# Notebook: a 63-residue minibinder against a DUF4154 domain-containing protein

The target is a DUF4154 domain-containing protein from Pseudomonadota. None of the binders described here has been made or tested; the structures and the effects on binding alike are computed.

Target sequence: MVSVFSTDDALLLRRAIELVKWVILCCCVSQSSQADELNLEYKVKAAYLYNFTKFITWPEKTSPTFNICILGHDPFGSLLSPLEGKTVQDKPIRLFKFDTPKQAKDCDIAYFDNPEQRADLALPGVLLVGSLKKSLTVSSEPFFAESGGMIGFALDDGKVKLHLNLKALKQSGFNVSAKLIEVATLVEGTEHE

Starting binder: EQFDFDFSSDEDDDMSLFQYLIRAYYYFKERGMSDEDIKKYLQEKLEGYDEDLVYMFLKILFQ

The two are predicted to dock like this:
């Protein structure tokens, strides 16, 4: 008979169980609170991606779907899920995530996150624009629109603002409504850079 | 509970409505209002507006 087990062992087990209960509770609360705070910026950006489908006219395409592609790091996660299957211009939206532009086929919107969020191997999205001429290029990369991209998300006092390169948009056959232009900052692309 | 921007004089189109929704969302979040209460407020305030725009905005932000 093992005499090592005592009333003190039962008490220690009960305290361990209580500590586990507290750890589980803290984890659940922490997760819920974090998700809401981290997603505010990208909730607004997601709303803008939908809004572009209403205020921008795409050049003619034969694809049966309206394709929204995230290239590289995906900061949206499930935030874009409400767009899946929603009809724009008589086509259902489909969401795609690709690691590289070479995988990106027939994207109507091509989104690139800020390279600093991707840390170590990310190329600036502006270097990829040339291979995506039929896509609306959108990025949170600093100076994306100024550097030859179409639409840049910028932060002003923590609020999402739009930078539009109308020259780049027009050269690719996009038409932007005057109403979208009125709420955005218009930028010129680089000429010598 | 006054939302003091006078959007109503210029909110007769979808883009002005979208910008109003963005500003309202920031305003209430900065003041600690819950997403549920913000959603309810916006649904009531914008009754009769473009239901698709309001619906999708609320769905994206408050899913």
């Amino acid at each position: 008979m093992v005499s090592v087990f005592s009333t003190d062992d039962a008490l220690l087990l009960r305290r361990a169980i209580e500590l586990v209960k507290w750890v589980i509770l803290c984890c659940c609360v922490s997760q819920s609170s974090q998700a809401d705070e981290l997603n505010l910026e990208y909730k607004v950006k997601a709303a803008y991606l939908y809004n572009f489908t209403k205020f921008i006219t795409w050049p003619e395409k034969t694809s049966p779907t309206f394709n929204i592609c995230i290239l590289g790091h995906d900061p949206f996660g499930s935030l874009l899920s409400p767009l899946e299957g929603k009809t724009v211009q008589d086509k259902p939206i489909r969401l795609f995530k690709f690691d590289t532009p070479k995988q990106a086929k027939d994207c109507d919107i091509a989104y690139f996150d800020n390279p600093e969020q991707r840390a170590d191997l990310a190329l600036p999205g502006v270097l990829l624009v040339g291979s995506l001429k039929k896509s609306l290029t959108v990025s949170s990369e600093p100076f994306f629109a100024e550097s030859g991209g179409m639409i840049g998300f910028a932060l002003d006092d923590g609020k999402v603002k739009l930078h539009l390169n109308l020259k780049a948009l027009k050269q690719s056959g996009f038409n932007v409504s005057a109403k979208l232009i009125e709420v955005a900052t218009l930028v010129e692309g680089t000429e010598h850079e | 509970e006054q939302f003091d921007f006078d959007f109503s004089s210029d909110e007769d189109d979808d883009m002005s409505l979208f910008q109003y929704l963005i500003r309202a969302y920031y305003y209430f979040k900065e003041r600690g209002m819950s997403d549920e209460d913000i959603k309810k407020y916006l649904q009531e305030k914008l009754e009769g507006y473009d239901e698709d725009l309001v619906y999708m905005f609320l769905k994206i932000l408050f899913q």

## The site

The target offers a mostly nonpolar helical surface (Leu40, Val44, Ala46, Ala47, Phe55, Pro82, Leu83, Leu180, Val183) edged with lysines.

In the starting model, binder helix 1 lays Met15 against target Phe55, Lys179, Leu180 and Val183, and Phe18 against Ala47, Tyr48 and Asn51. Further along, Tyr25 meets Leu40 and Val44, while Tyr26 reaches Val44, Lys159 and the backbone of Val160. On helix 3, binder Ile60 sits among Ala46, Ala47, Tyr50, Pro82 and Leu83. Binder acids face the target's lysines: Asp13 pairs with Lys179, Glu30 with Lys159, Asp35 with Lys43, and Asp52 with Lys54 and Lys86. This design is the first baseline.

## M15I, I60L, L61M

Three nonpolar residues change to other nonpolar residues. In the baseline, Met15 and Ile60 fill the contacts described above, and Leu61 touches target Lys43 and hydrogen-bonds to it through its own backbone.

M15I, I60L and L61M, when placed together in the baseline, leave predicted binding about where it was, so the baseline stands. Ile15 loses Val183 and Leu60 loses Tyr50, while Met61 gains Val44. The likely reason is that all three substitutions preserve nonpolar character.

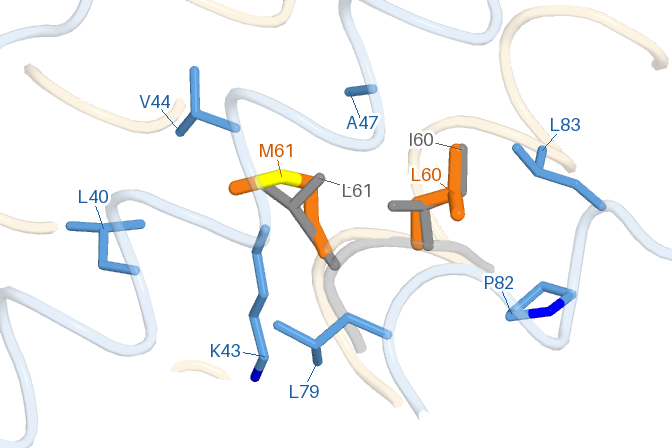
I60L and L61M near target Leu40, Lys43, Val44, Ala47, Leu79, Pro82 and Leu83, with old side chains gray, new ones orange and target residues blue. The close-ups each come from a single predicted structure, whose polar contacts are dashed; the discussion ignores those that don't recur across predictions.

## M15S, D52E, K59Y

Met15 covers Phe55, Lys179, Leu180 and Val183. Asp52 hydrogen-bonds to target Tyr50 and forms salt bridges with Lys54 and Lys86. Lys59 lies against Pro82.

If the binder undergoes these three substitutions, its complex with the target is predicted to form far less readily. The baseline is kept. The model settles on no reliable pose, so there are no new contacts to read. Small, polar Ser15 probably covers the nonpolar patch poorly, but the trial cannot separate its effect from the other two.

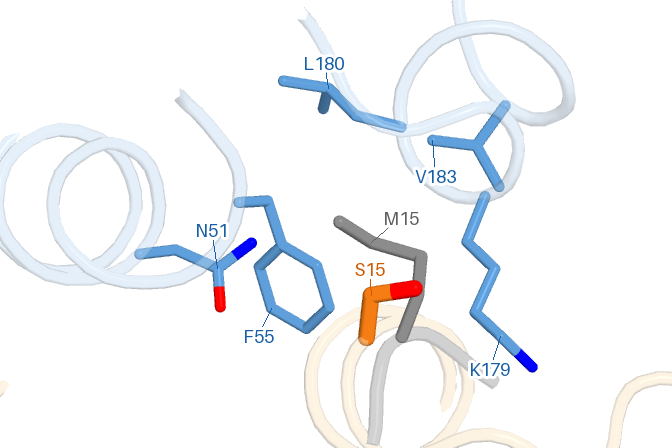
M15S laid onto the earlier design's pose, with target Asn51, Phe55, Lys179, Leu180 and Val183.

## K59D

This single substitution revisits Lys59, the helix 3 residue resting on target Pro82, and reverses its charge.

With K59D, the binder is expected to bind less tightly, and the baseline is unchanged. Asp59 still touches Pro82, but elsewhere Gln19 loses its hydrogen bond to Tyr48, and Asp52 loses Tyr50 and Lys54. Asp is shorter than Lys and negatively charged, which may make it a poorer neighbor for nonpolar Pro82.

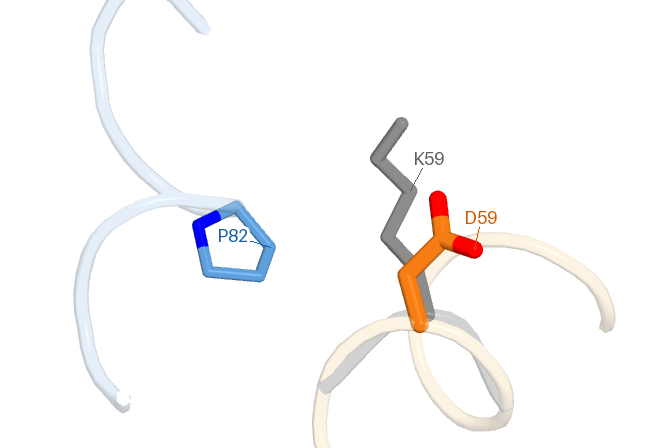
K59D beside target Pro82.

## F18Y, F57I, I60L

Phe18 touches target Ala47, Tyr48 and Asn51. Phe57, on helix 3, only grazes Ala47. Ile60 occupies its pocket of Ala46, Ala47, Tyr50, Pro82 and Leu83.

Binding is evaluated for the three substitutions together, which hurt it badly in the prediction. The mutant is dropped. No dependable pose emerges, so the contacts offer no explanation. I60L also appears in the first mutant, where predicted binding holds roughly level, so it is not an obvious culprit; F18Y and F57I remain unseparated.

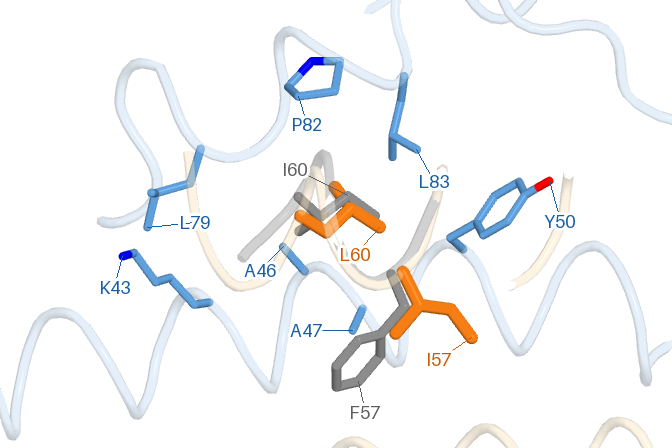
I60L and F57I near target Lys43, Ala46, Ala47, Tyr50, Leu79, Pro82 and Leu83.

## F18M

Here position 18 changes alone. Phe18 is the helix 1 aromatic that touches Ala47, Tyr48 and Asn51.

F18M, when placed in the baseline, shifts predicted binding strongly and unfavorably, so Phe18 stays. Met18 keeps Tyr48 and Asn51 but loses Ala47. Binder Ile22 picks up Tyr48, while Tyr25 loses Val44 and Asp52 loses Tyr50 and Lys54. Met is nonpolar but has no aromatic ring, and that loss is a plausible cause.

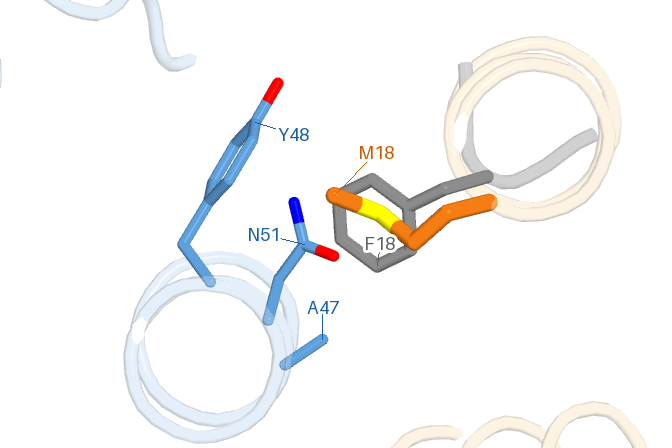
F18M with target Ala47, Tyr48 and Asn51.

## D14Y

Asp14 opens helix 1 and lies against target Phe55. The substitution replaces a small acid with a large aromatic.

If the binder undergoes D14Y, its complex with the target is predicted to form far less readily. The baseline keeps Asp14. Tyr14 touches Phe55 just as Asp14 does, and no other contact changes, so the contacts do not explain the loss.

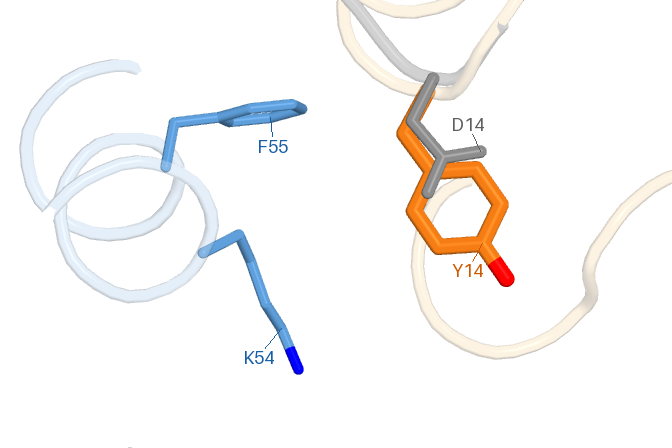
D14Y with target Lys54 and Phe55.

## F18Y, E30D, Q63Y

Phe18 holds its usual place against Ala47, Tyr48 and Asn51. Glu30 forms a salt bridge with target Lys159. Gln63, near the C-terminus, touches Pro82 and hydrogen-bonds to the backbone of Ser78 and Leu79.

With these three substitutions, the binder is expected to bind far less tightly, and the baseline stands. Again the model gives no trustworthy pose. Tyr18 would bring a polar hydroxyl to a largely nonpolar contact, a possible cause, but the trial does not isolate it.

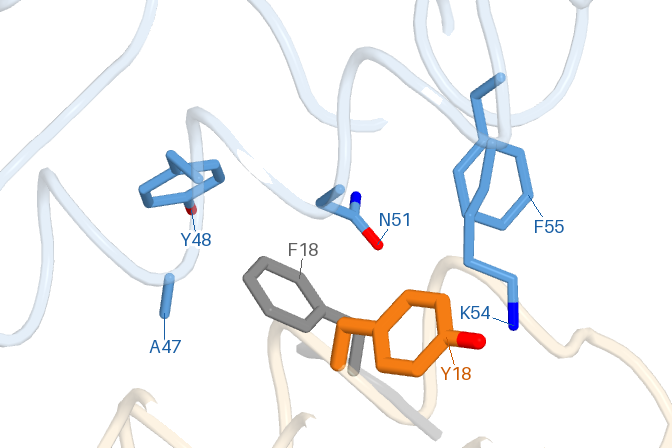
F18Y laid onto the earlier design's pose, with target Ala47, Tyr48, Asn51, Lys54 and Phe55.

## D14I, F18I, M56Y

Asp14 touches target Phe55, Phe18 touches Ala47, Tyr48 and Asn51, and Met56 on helix 3 lies against Tyr50 and Lys86.

Binding is evaluated for this triple mutant, and the prediction is that the substitutions hurt it severely. None is carried forward. With no reliable pose, no contacts can be compared. F18I removes the aromatic ring, as F18M does, which may contribute; the shares of D14I and M56Y are unknown.

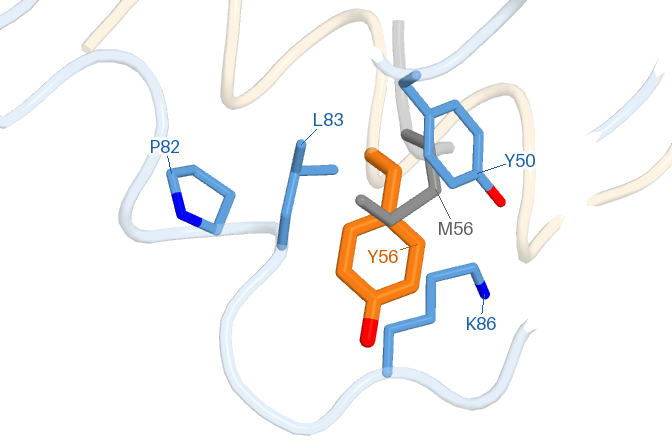
M56Y near target Tyr50, Pro82, Leu83 and Lys86.

## K29V

Lys29 sits on helix 1 with its side chain against target Leu40. The substitution swaps a long, charged residue for a compact, nonpolar one.

K29V, when placed in the baseline, favorably shifts predicted binding to the target, and the mutant becomes the new baseline. Val29 keeps the contact with Leu40, and binder Phe57 now lies against Ala47. The gain probably reflects a better match between two nonpolar side chains.

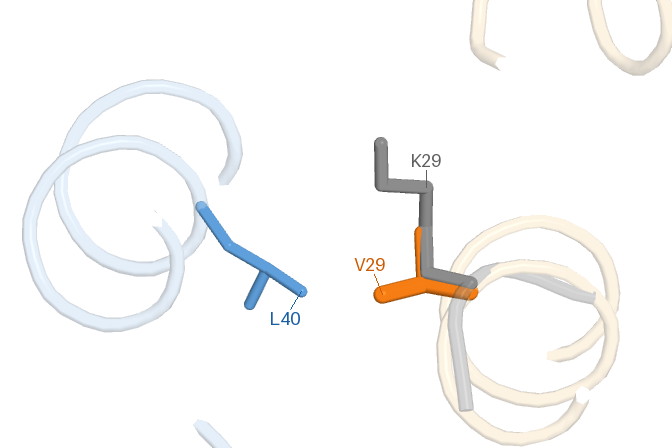
K29V beside target Leu40.

## I22L, L61W, Q63R

In the new baseline, Ile22 touches target Tyr48. Leu61 touches Lys43 and hydrogen-bonds to it through its backbone. Gln63 touches Pro82 and hydrogen-bonds to the backbone of Ser78 and Leu79.

If the binder undergoes these substitutions, its complex with the target is predicted to form far less readily. The baseline remains the K29V mutant. Leu22 adds Val44, and Trp61 adds Ala47 and a side-chain hydrogen bond to the backbone of Lys43. Arg63 bonds to Ser78 but gives up Leu79 and Pro82; Ile60 also loses Ala47, and Asp52 loses Lys54. Trp61's bulk may disturb its surroundings, though the three effects cannot be separated.

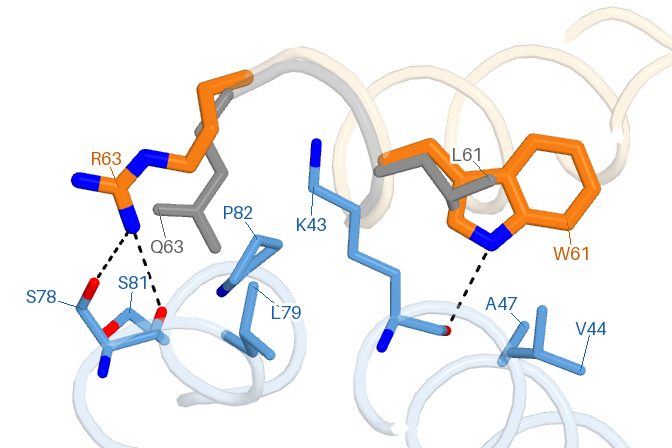
Q63R and L61W near target Lys43, Val44, Ala47, Ser78, Leu79, Ser81 and Pro82.

## S9P, Y25L, F57Y

Ser9 lies in the N-terminal loop, away from the target. Tyr25 touches Leu40 and Val44, and Phe57 touches Ala47.

With the three substitutions, the binder is expected to bind more tightly, and all three enter the baseline. Leu25 keeps Leu40 but not Val44, which Ile22 now covers. Tyr57 moves to Tyr50 and hydrogen-bonds to Asn51, and Leu61 gains Ala47. Gln19 loses Tyr48, and Asp52 loses Tyr50 and Lys54. Tyr57's hydroxyl, absent from Phe, plausibly helps through Asn51, but credit belongs to the group.

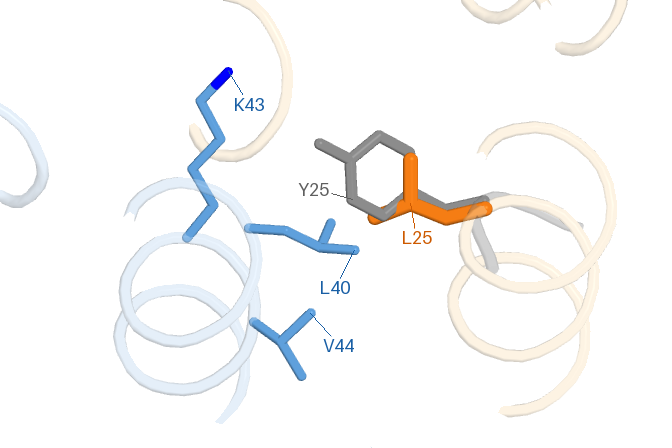
Y25L with target Leu40, Lys43 and Val44.

## D37E

Asp37 is on helix 2 and makes no lasting contact with the target. The substitution lengthens the side chain and keeps its charge.

Binding is evaluated for D37E, which neither clearly helps nor clearly hurts it in the prediction. The baseline keeps Asp37. Glu37 makes no lasting contact either, which fits the small effect.

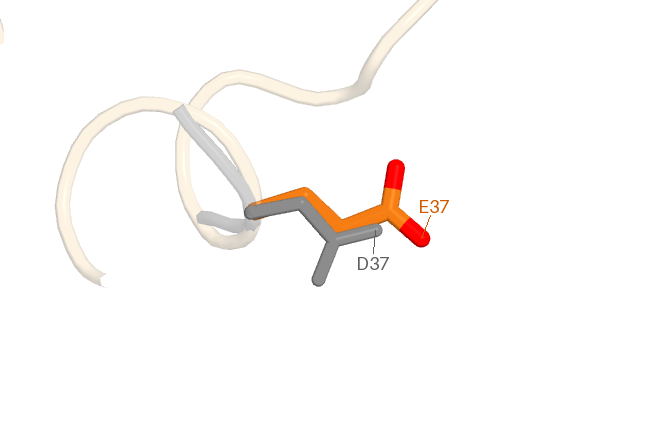
D37E, with no target residue close enough to be drawn.

## E30D

Glu30 forms a salt bridge with target Lys159. Asp carries the same charge on a shorter side chain.

E30D, when placed in the baseline, leaves predicted binding about where it was, and Glu30 is retained. Asp30 has no stable target contact, perhaps because it is too short to reach Lys159. The salt bridge therefore appears to add little to the prediction.

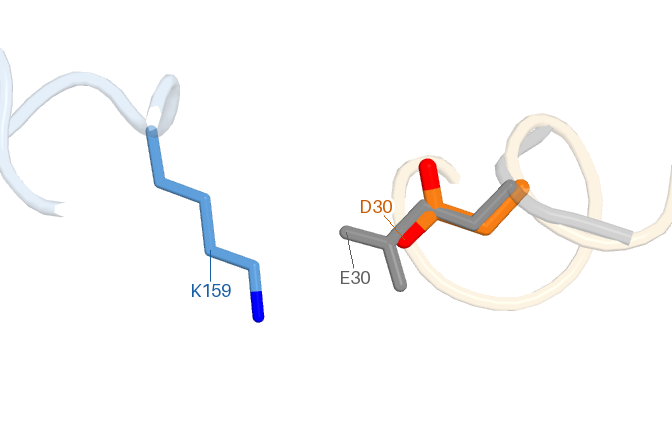
E30D with target Lys159.

## Q19Y, L53F, Y57R

Gln19 touches target Val183, Leu53 comes only marginally near Tyr50 and Lys54, and Tyr57 touches Tyr50 and hydrogen-bonds to Asn51.

If the binder undergoes these substitutions, its complex with the target is predicted to form far less readily, so the baseline does not move. Tyr19 keeps Val183, and Arg57 keeps both Tyr50 and the bond to Asn51. Phe53 has no stable contact, while Met56 gains Pro82 and Leu83. The listed contacts do not account for so large a loss.

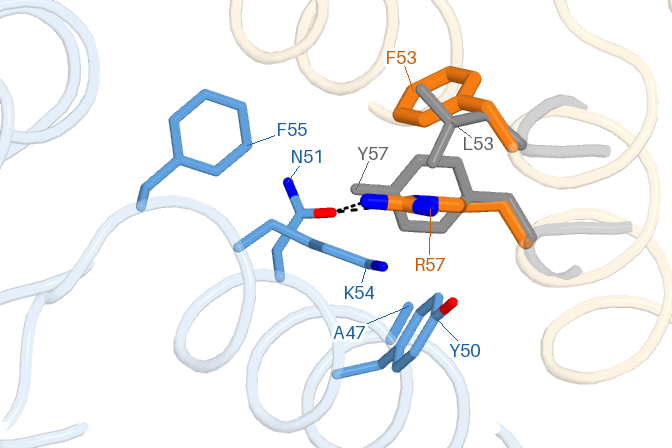
Y57R and L53F near target Ala47, Tyr50, Asn51, Lys54 and Phe55.

## E30H

Position 30 changes again, from the Glu that pairs with target Lys159 to His.

With E30H, the binder is expected to bind about as tightly, and the baseline keeps Glu30. His30 makes no lasting contact with the target. Without Glu's negative charge the salt bridge is gone, yet predicted binding barely responds, much as with E30D.

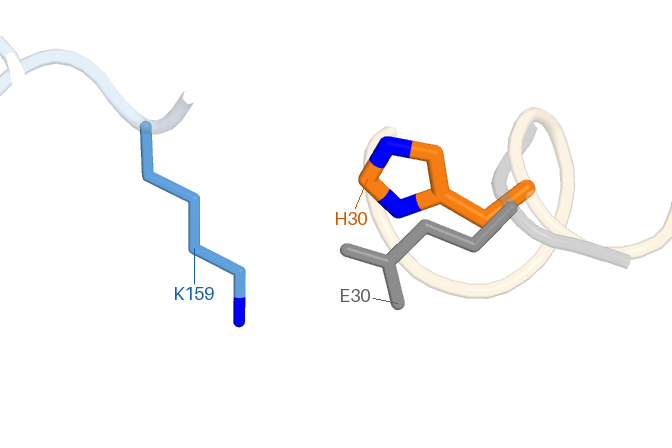
E30H with target Lys159.

## Q2E, D4Q, L21M

Gln2 and Asp4 lie in the N-terminal loop and Leu21 on helix 1. None has a lasting target contact.

Binding is evaluated for the three together, which neither help nor hurt it appreciably in the prediction. The baseline is retained. The new residues also stay clear of the target, though Leu53 gains Lys54. Substitutions this far from the interface would be expected to matter little.

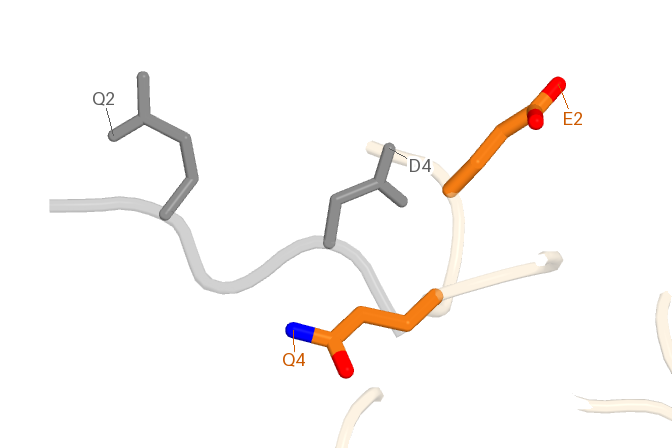
Q2E and D4Q, with the old binder laid onto the new pose and no target residue close enough to be drawn.

## The resulting design

The best design carries K29V, S9P, Y25L and F57Y, and its predicted binding is far better than the starting binder's.

Final binder: EQFDFDFSPDEDDDMSLFQYLIRALYYFVERGMSDEDIKKYLQEKLEGYDEDLVYMYLKILFQ

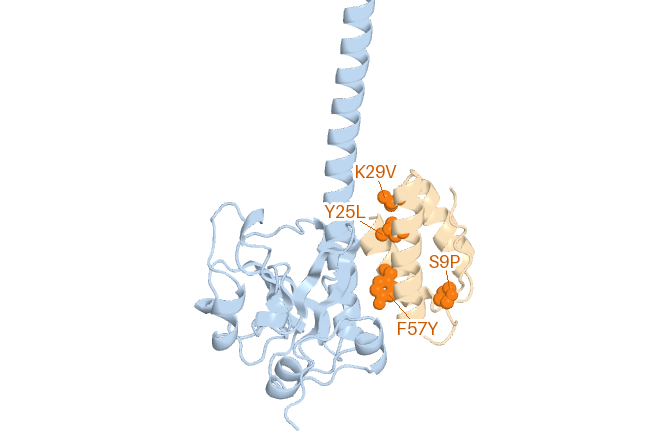
The whole final complex, with the target pale blue, the binder pale orange and the side chains that differ from the start as orange spheres.

## What this target wants from a binder

The predictions favor a nonpolar helix 1 face with an aromatic at its center. Phe18, against Ala47, Tyr48 and Asn51, is the clearest case: Met alone costs much, and Tyr and Ile appear only in mutants that fare far worse. Position 15 wants a nonpolar side chain for Phe55 and Leu180; Ile is tolerated in company, while Ser occurs in a losing group. Near Leu40, Val at 29 helps by itself, and Leu at 25 belongs to a group that helps.

On helix 3, position 60 wants a branched aliphatic residue among Ala46, Ala47, Pro82 and Leu83, with Ile the safe choice and Leu uncertain. Tyr57, bonded to Asn51, is favored as part of a group. Lys59 is best kept, since Asp alone weakens predicted binding. Gln63 also merits caution, because both replacements tried sit in losing groups.

Asp14 should not become Tyr, even though the contacts give no reason. Salt bridges deserve less faith than their appearance suggests: losing the one from Glu30 to Lys159 hardly matters, and the best design no longer has the one from Asp52 to Lys54. The pairings of Asp13 with Lys179 and Asp35 with Lys43 remain in the final model, but neither acid has been substituted, so their worth is open.